# Editing an antibody against N-acetylglutamate synthase

Our target was bacterial N-acetylglutamate synthase: MEHNLDGLRMNATSTSANGVVNAETVFEFHQEGDAVWASYAGGFIQYGFLVGTIEGNALQFKYCQRQNDGVLDGGSSVGEVQRNDGRTRIIERFDWASREGGGENIFEEIDDT

We started from this antibody Fv, numbered sequentially along each chain: VH: QVQLVQSGAEVKKPGESVKVSCKASGYTILVYLLHWVRQAPGQGLEWMGWIDYYDDKTQYNEKFKGRVTITADKSTSTAYMELSSLRSEDTAVYYCARFDLEDAYWGQGTTVTVSS VL: DIQMTQSPSSLSASVGDRVTITCKASQNINTYLAWYQQKPGKAPKLLISSASTLSSGVPSRFSGSGSGTDFTLTISSLQPEDFATYFCQQLYDRLPTFGQGTKVEIK

All the structures and outcomes that follow were computed, so take them as plausible predictions that no experiment has checked.

## 1. VH D100E/VL R94K

The starting design was our first template, the best design so far against which a mutant was judged. VH D100E lengthened an acid lying near another acid, target E104. VL R94K replaced an arginine that formed a salt bridge with target D95, hydrogen-bonded to the backbone of F94 and G103, and touched G102, despite the like charge of target R93 nearby.

The prediction classed this mutant as strongly affinity-reducing, and we kept the template. VH E100 still faced target E104, while VL K94 retained only the G102 contact. Lysine probably could not reproduce arginine's fan of hydrogen bonds, although either edit may have contributed.

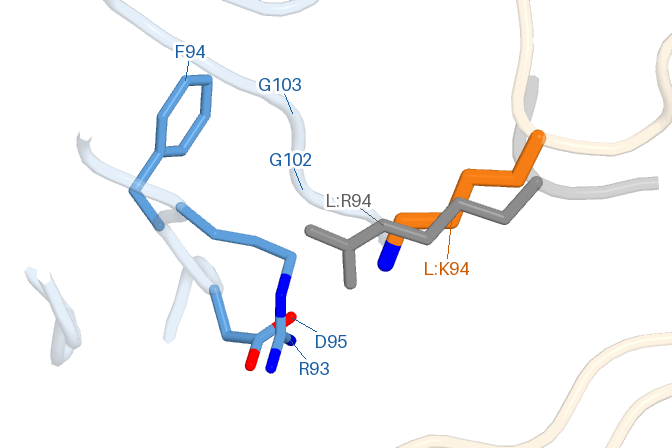
VL R94K is shown with the old side chain in gray, the new one in orange, and target R93, F94, D95, G102 and G103 in blue. Throughout, dashed lines are the polar contacts of just the one model drawn; some don't hold up in repeat predictions, and the text doesn't count them.

## 2. VH V31F/Y32Q

Next came two neighbors in CDR-H1. VH V31 rested against target V78, G79 and E80, and its backbone hydrogen-bonded to R93. VH Y32 lay against target E80 and I91 and hydrogen-bonded to E80.

Predicted binding after V31F/Y32Q was far worse than the template's, so both edits were dropped. The model could not place this mutant reliably. Phenylalanine may have crowded the target strand, and glutamine may have been a poor substitute for a broad ring.

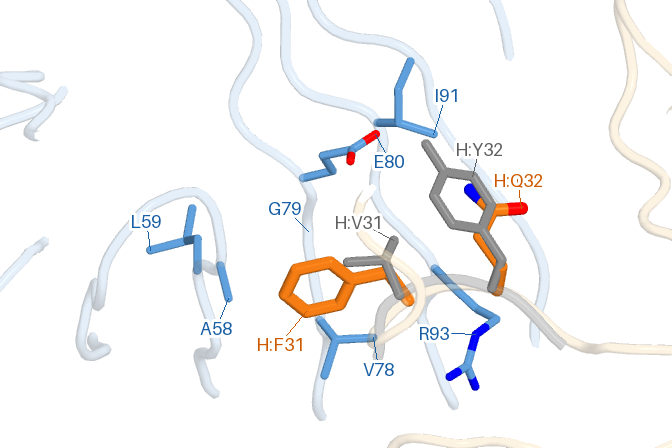
VH V31F/Y32Q is laid onto the template's pose beside target V78, G79, E80 and I91.

## 3. VH Y32R/Y54K

Here two tyrosines became positively charged residues. VH Y32 had contacted target E80 and I91, while VH Y54, in CDR-H2, had hydrogen-bonded to target Q60 and leaned on V78.

Applied to the template, the pair was predicted to be highly detrimental to binding and was discarded. No dependable arrangement of the complex emerged. You might expect arginine to suit target E80, but perhaps the ring's fit mattered more than charge. The accompanying lysine left that uncertain.

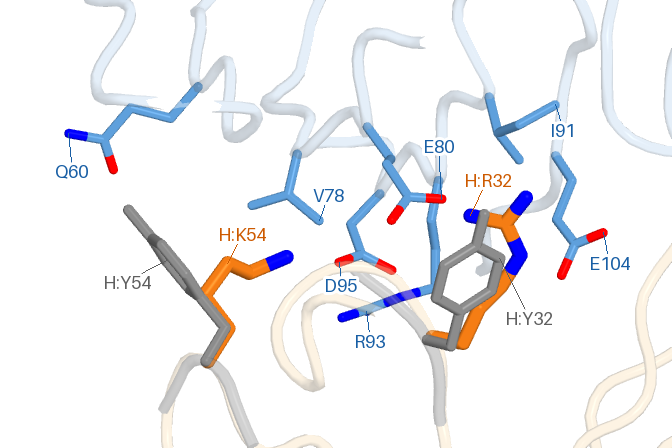
VH Y32R/Y54K is overlaid on the template's pose near target Q60, V78, E80 and I91.

## 4. VH D52E/L101N

VH D52 formed a salt bridge with target R93, close to the negative D95. In CDR-H3, VH L101 nestled among target S14, T15, S16, E104 and I106, with a backbone hydrogen bond to E104.

Our calculations indicated that D52E/L101N strongly disfavored complex formation, and the template stood. The new contacts were too uncertain to read. A longer acid could have misaligned the salt bridge, and asparagine offered much less nonpolar surface than leucine.

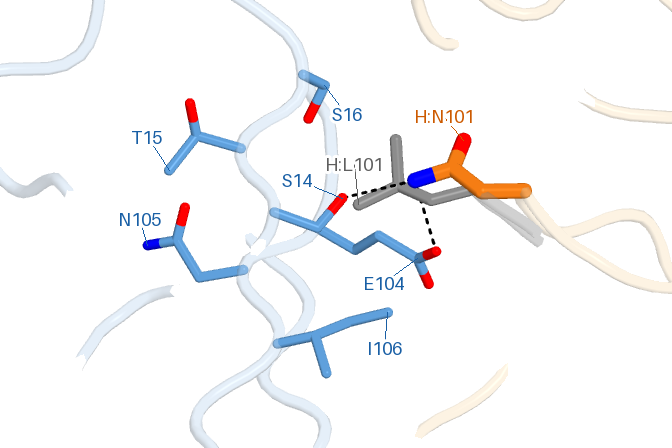
VH L101N appears with target S14, T15, S16, E104 and I106.

## 5. VL Y92L/R94I

Both of these edits put aliphatic side chains into CDR-L3. VL Y92 had touched target A17, and VL R94 had held its polar network with target F94, D95 and G103.

With Y92L/R94I, the complex was expected to be much less stable, so neither edit went forward. VL L92 still reached target A17, but VL I94 found no lasting partner. The lost arginine network was the likelier cause, though this pair did not isolate it.

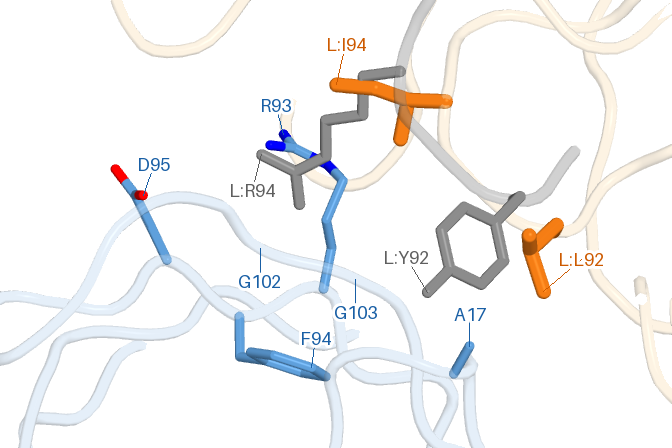
VL Y92L/R94I is shown near target A17, F94, D95 and G103.

## 6. VL Y32R

Now to CDR-L1, where VL Y32 lay along target T15, S16 and A17 and hydrogen-bonded to their backbone.

The computed classification for Y32R was affinity-reducing, and the template stayed. VL R32 hydrogen-bonded to target S16, and both it and VL R94 formed salt bridges with target E104. That acid no longer sat near VH D100 or bonded to the backbone of VH L101. The new charge pairs apparently could not repay the loss of tyrosine's close fit along the backbone.

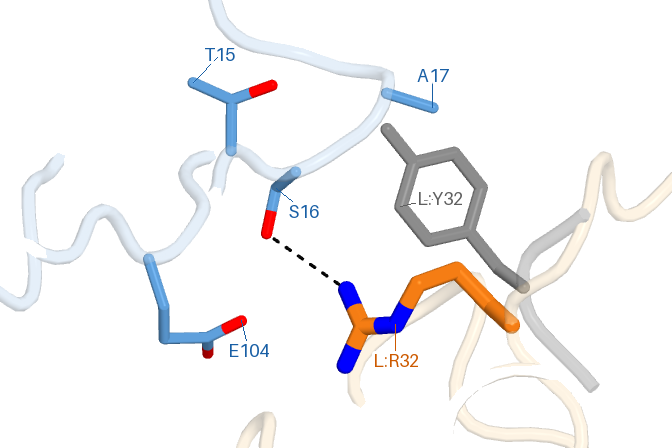
VL Y32R is drawn with target T15, S16, A17 and E104.

## 7. VH V31I

This edit added just one carbon to the valine resting against target V78, G79 and E80.

Modelled binding after V31I was worse than the template's, so valine remained. Isoleucine kept the same contacts, including the backbone bond to target R93, and VH T28 even gained a hydrogen bond to target N57. The contacts did not explain the result, though space may have been tight.

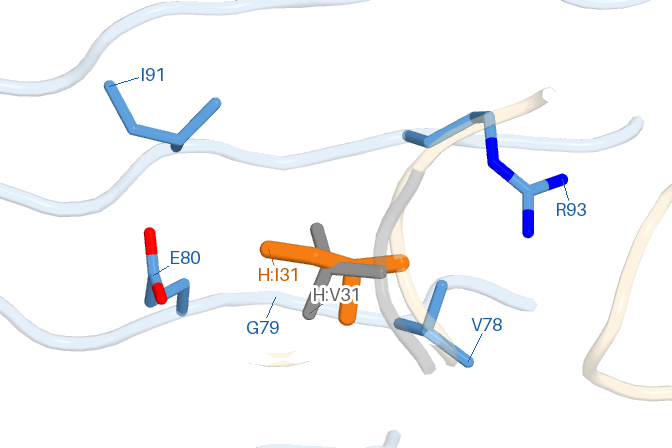
VH V31I sits beside target V78, G79, E80 and R93.

## 8. VH L33A/Y54F

VH L33A shortened a leucine that lay against target R93. VH Y54F removed the hydroxyl from the tyrosine that contacted target Q60 and V78.

Together, these edits were predicted to be very detrimental to binding, and we set them aside. The model found no trustworthy placement. Alanine may have left a gap beside target R93, but we could not separate that from the missing hydroxyl.

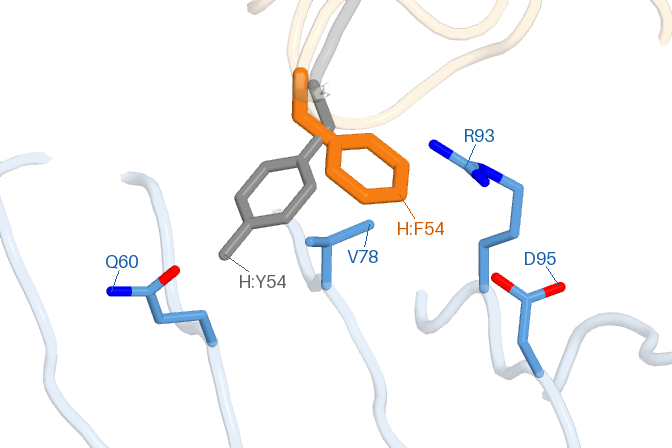
VH Y54F is superimposed on the template's pose near target Q60 and V78.

## 9. VL R94L

This time VL R94, the partner of target F94, D95, G102 and G103, was edited alone.

The calculations indicated that R94L heavily disfavored the complex, and arginine stayed. Although the mutant's geometry was unresolved, the effect belonged to this one position. Taken with the lysine and isoleucine mutants, it suggested that the site needed arginine's combination of reach, charge and hydrogen-bond donors.

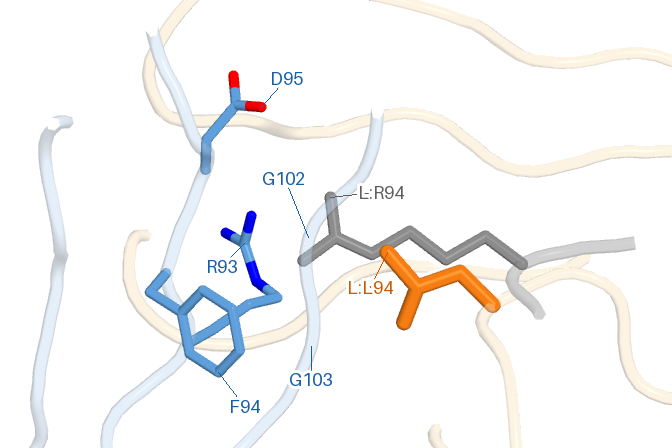
VL R94L is shown among target R93, F94, D95, G102 and G103.

## 10. VH V31L

Back at VH V31, leucine extended the side chain facing target V78, G79 and E80 and moved its branch point outward.

Given V31L, the complex was expected to be far less stable, leaving the template unchanged. No reliable contacts could be assigned. Every larger residue tried here had fared worse, albeit phenylalanine in a pair, so the space against this strand probably suited something as compact as valine.

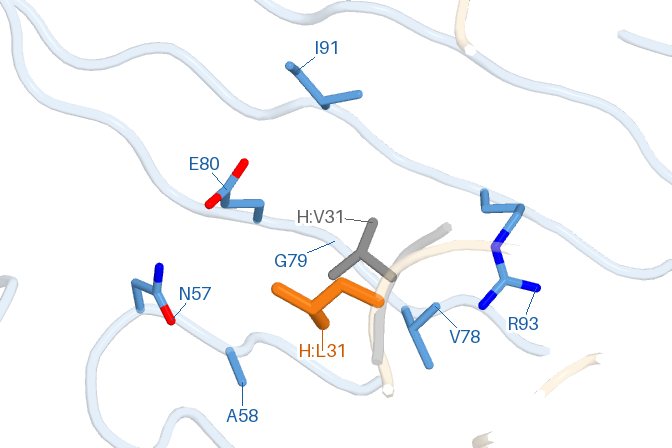
VH V31L appears with target A58, V78, G79 and E80.

## 11. VH T28V

In CDR-H1, VH T28 touched target A58 and E80, hydrogen-bonding to E80 through both side chain and backbone. T28V exchanged its hydroxyl for a methyl group.

The prediction classed this mutant as affinity-enhancing, and it became the template. Valine gave up the side-chain hydrogen bond, kept the other contacts, and also leaned on target N57. A hydrogen bond competing with water can be worth little, so the added nonpolar contact plausibly outweighed it.

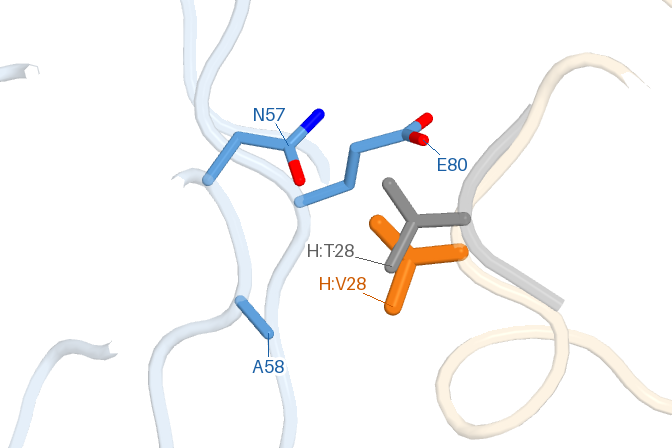
VH T28V is drawn beside target N57, A58 and E80.

## 12. VH L30I/L33F

Both of these leucines met target R93, VH L30 through a backbone hydrogen bond and VH L33 by lying against it.

Predicted binding after L30I/L33F was better than the template's, so both edits joined T28V in a new template. VH F33 stayed against target R93, while VH I30 only grazed target Q60, V78 and R93. The backbone bonds from VH positions 30 and 31 to that arginine disappeared. An aromatic face can interact favorably with arginine, which might explain the gain, but neither edit was tested alone.

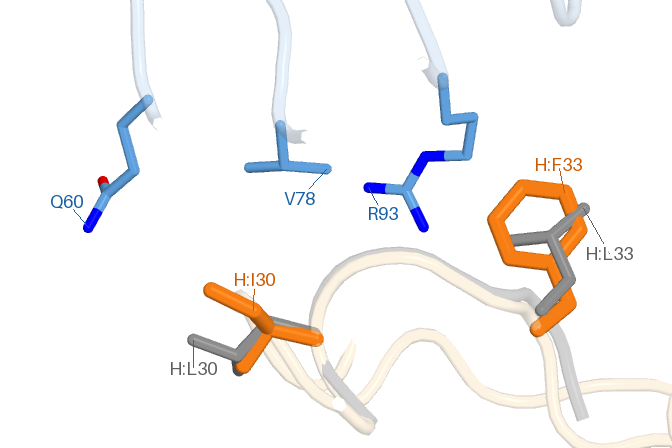
VH L30I/L33F is shown with target Q60, V78 and R93.

## 13. VH D55K

This edit reversed the charge of VH D55, a CDR-H2 residue with no persistent target contact.

Applied to the template, D55K was predicted to be roughly neutral for binding and was not kept. The lysine reached target D95 without forming a salt bridge. A flexible side chain at the interface's edge probably gained little from that touch.

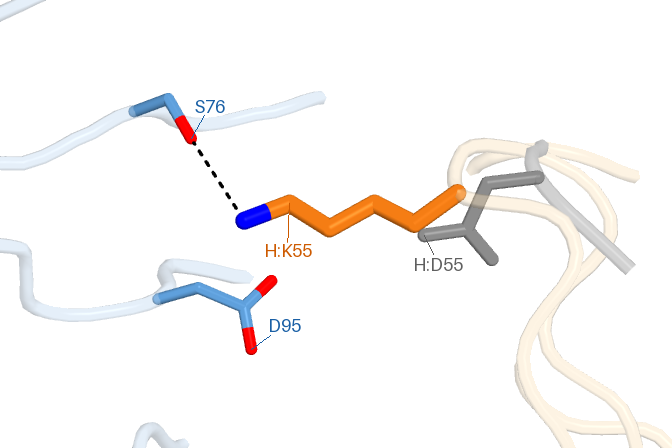
VH D55K appears near target S76 and D95.

## 14. VH Y54N

Here a small amide replaced the tyrosine that hydrogen-bonded to target Q60 and rested on V78.

Our calculations indicated that Y54N was about neutral toward complex formation, and the template kept its tyrosine. Asparagine merely brushed target Q60, V78 and R93. The tyrosine's contacts thus seemed dispensable, at least in this template, hinting that the partner edits had mattered more in mutants 3 and 8.

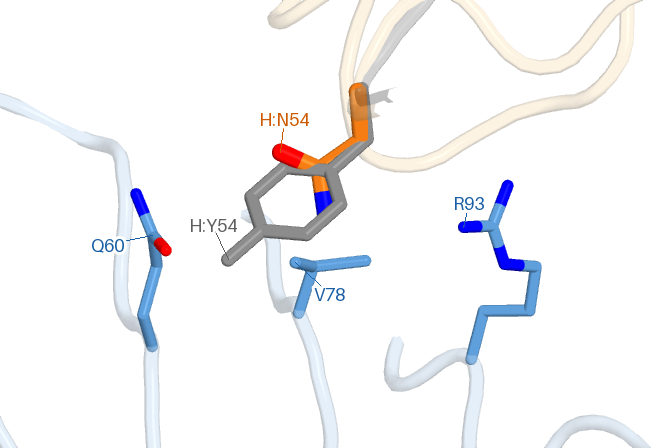
VH Y54N is drawn with target Q60, V78 and R93.

## 15. VH D55K/VL D93N

VH D55K returned alongside VL D93N, which removed a charge from CDR-L3. Neither aspartate had consistently touched the target.

With both edits, the complex was expected to be about as stable as before, so the template stood. VH K55 now formed a salt bridge with target D95, while VL N93 remained unengaged. The cost of ordering and desolvating the lysine may have offset the attraction.

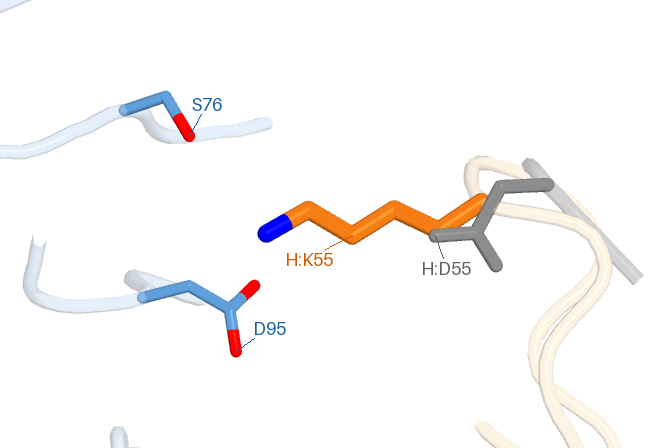
VH D55K from this double mutant is shown beside target S76 and D95.

## What the predictions favored

The best design overall carried VH T28V/L30I/L33F and was predicted to bind better than the start, with a confidently modelled interface: VH: QVQLVQSGAEVKKPGESVKVSCKASGYVIIVYFLHWVRQAPGQGLEWMGWIDYYDDKTQYNEKFKGRVTITADKSTSTAYMELSSLRSEDTAVYYCARFDLEDAYWGQGTTVTVSS VL: DIQMTQSPSSLSASVGDRVTITCKASQNINTYLAWYQQKPGKAPKLLISSASTLSSGVPSRFSGSGSGTDFTLTISSLQPEDFATYFCQQLYDRLPTFGQGTKVEIK

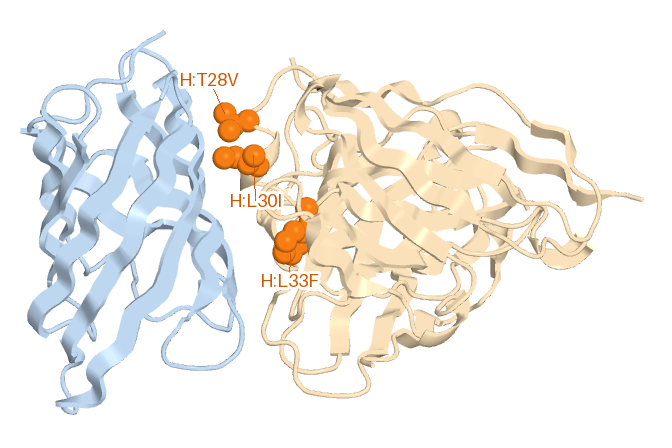
The whole final complex shows the target in pale blue, the binder in pale orange, and the VH T28V/L30I/L33F side chains as orange spheres.

So what did this target want? Around its V78 to E80 strand, the predictions favored compact valines at VH 28 and 31 and tyrosine at VH 32. Target R93 was met by aspartate at VH 52 and phenylalanine at VH 33, the latter favored together with VH I30. In CDR-H3, VH L101 supplied nonpolar contact, and VH E102, never edited, paired with target R89. The light chain did best with tyrosine at VL 32, along target T15 to A17, and arginine at VL 94, engaging target D95 and the neighboring backbone.

VH 54 tolerated asparagine, and VH 55 tolerated lysine. The predictions argued against enlarging VH V31, replacing VL R94, or trading the close fit of VL Y32 for a salt bridge.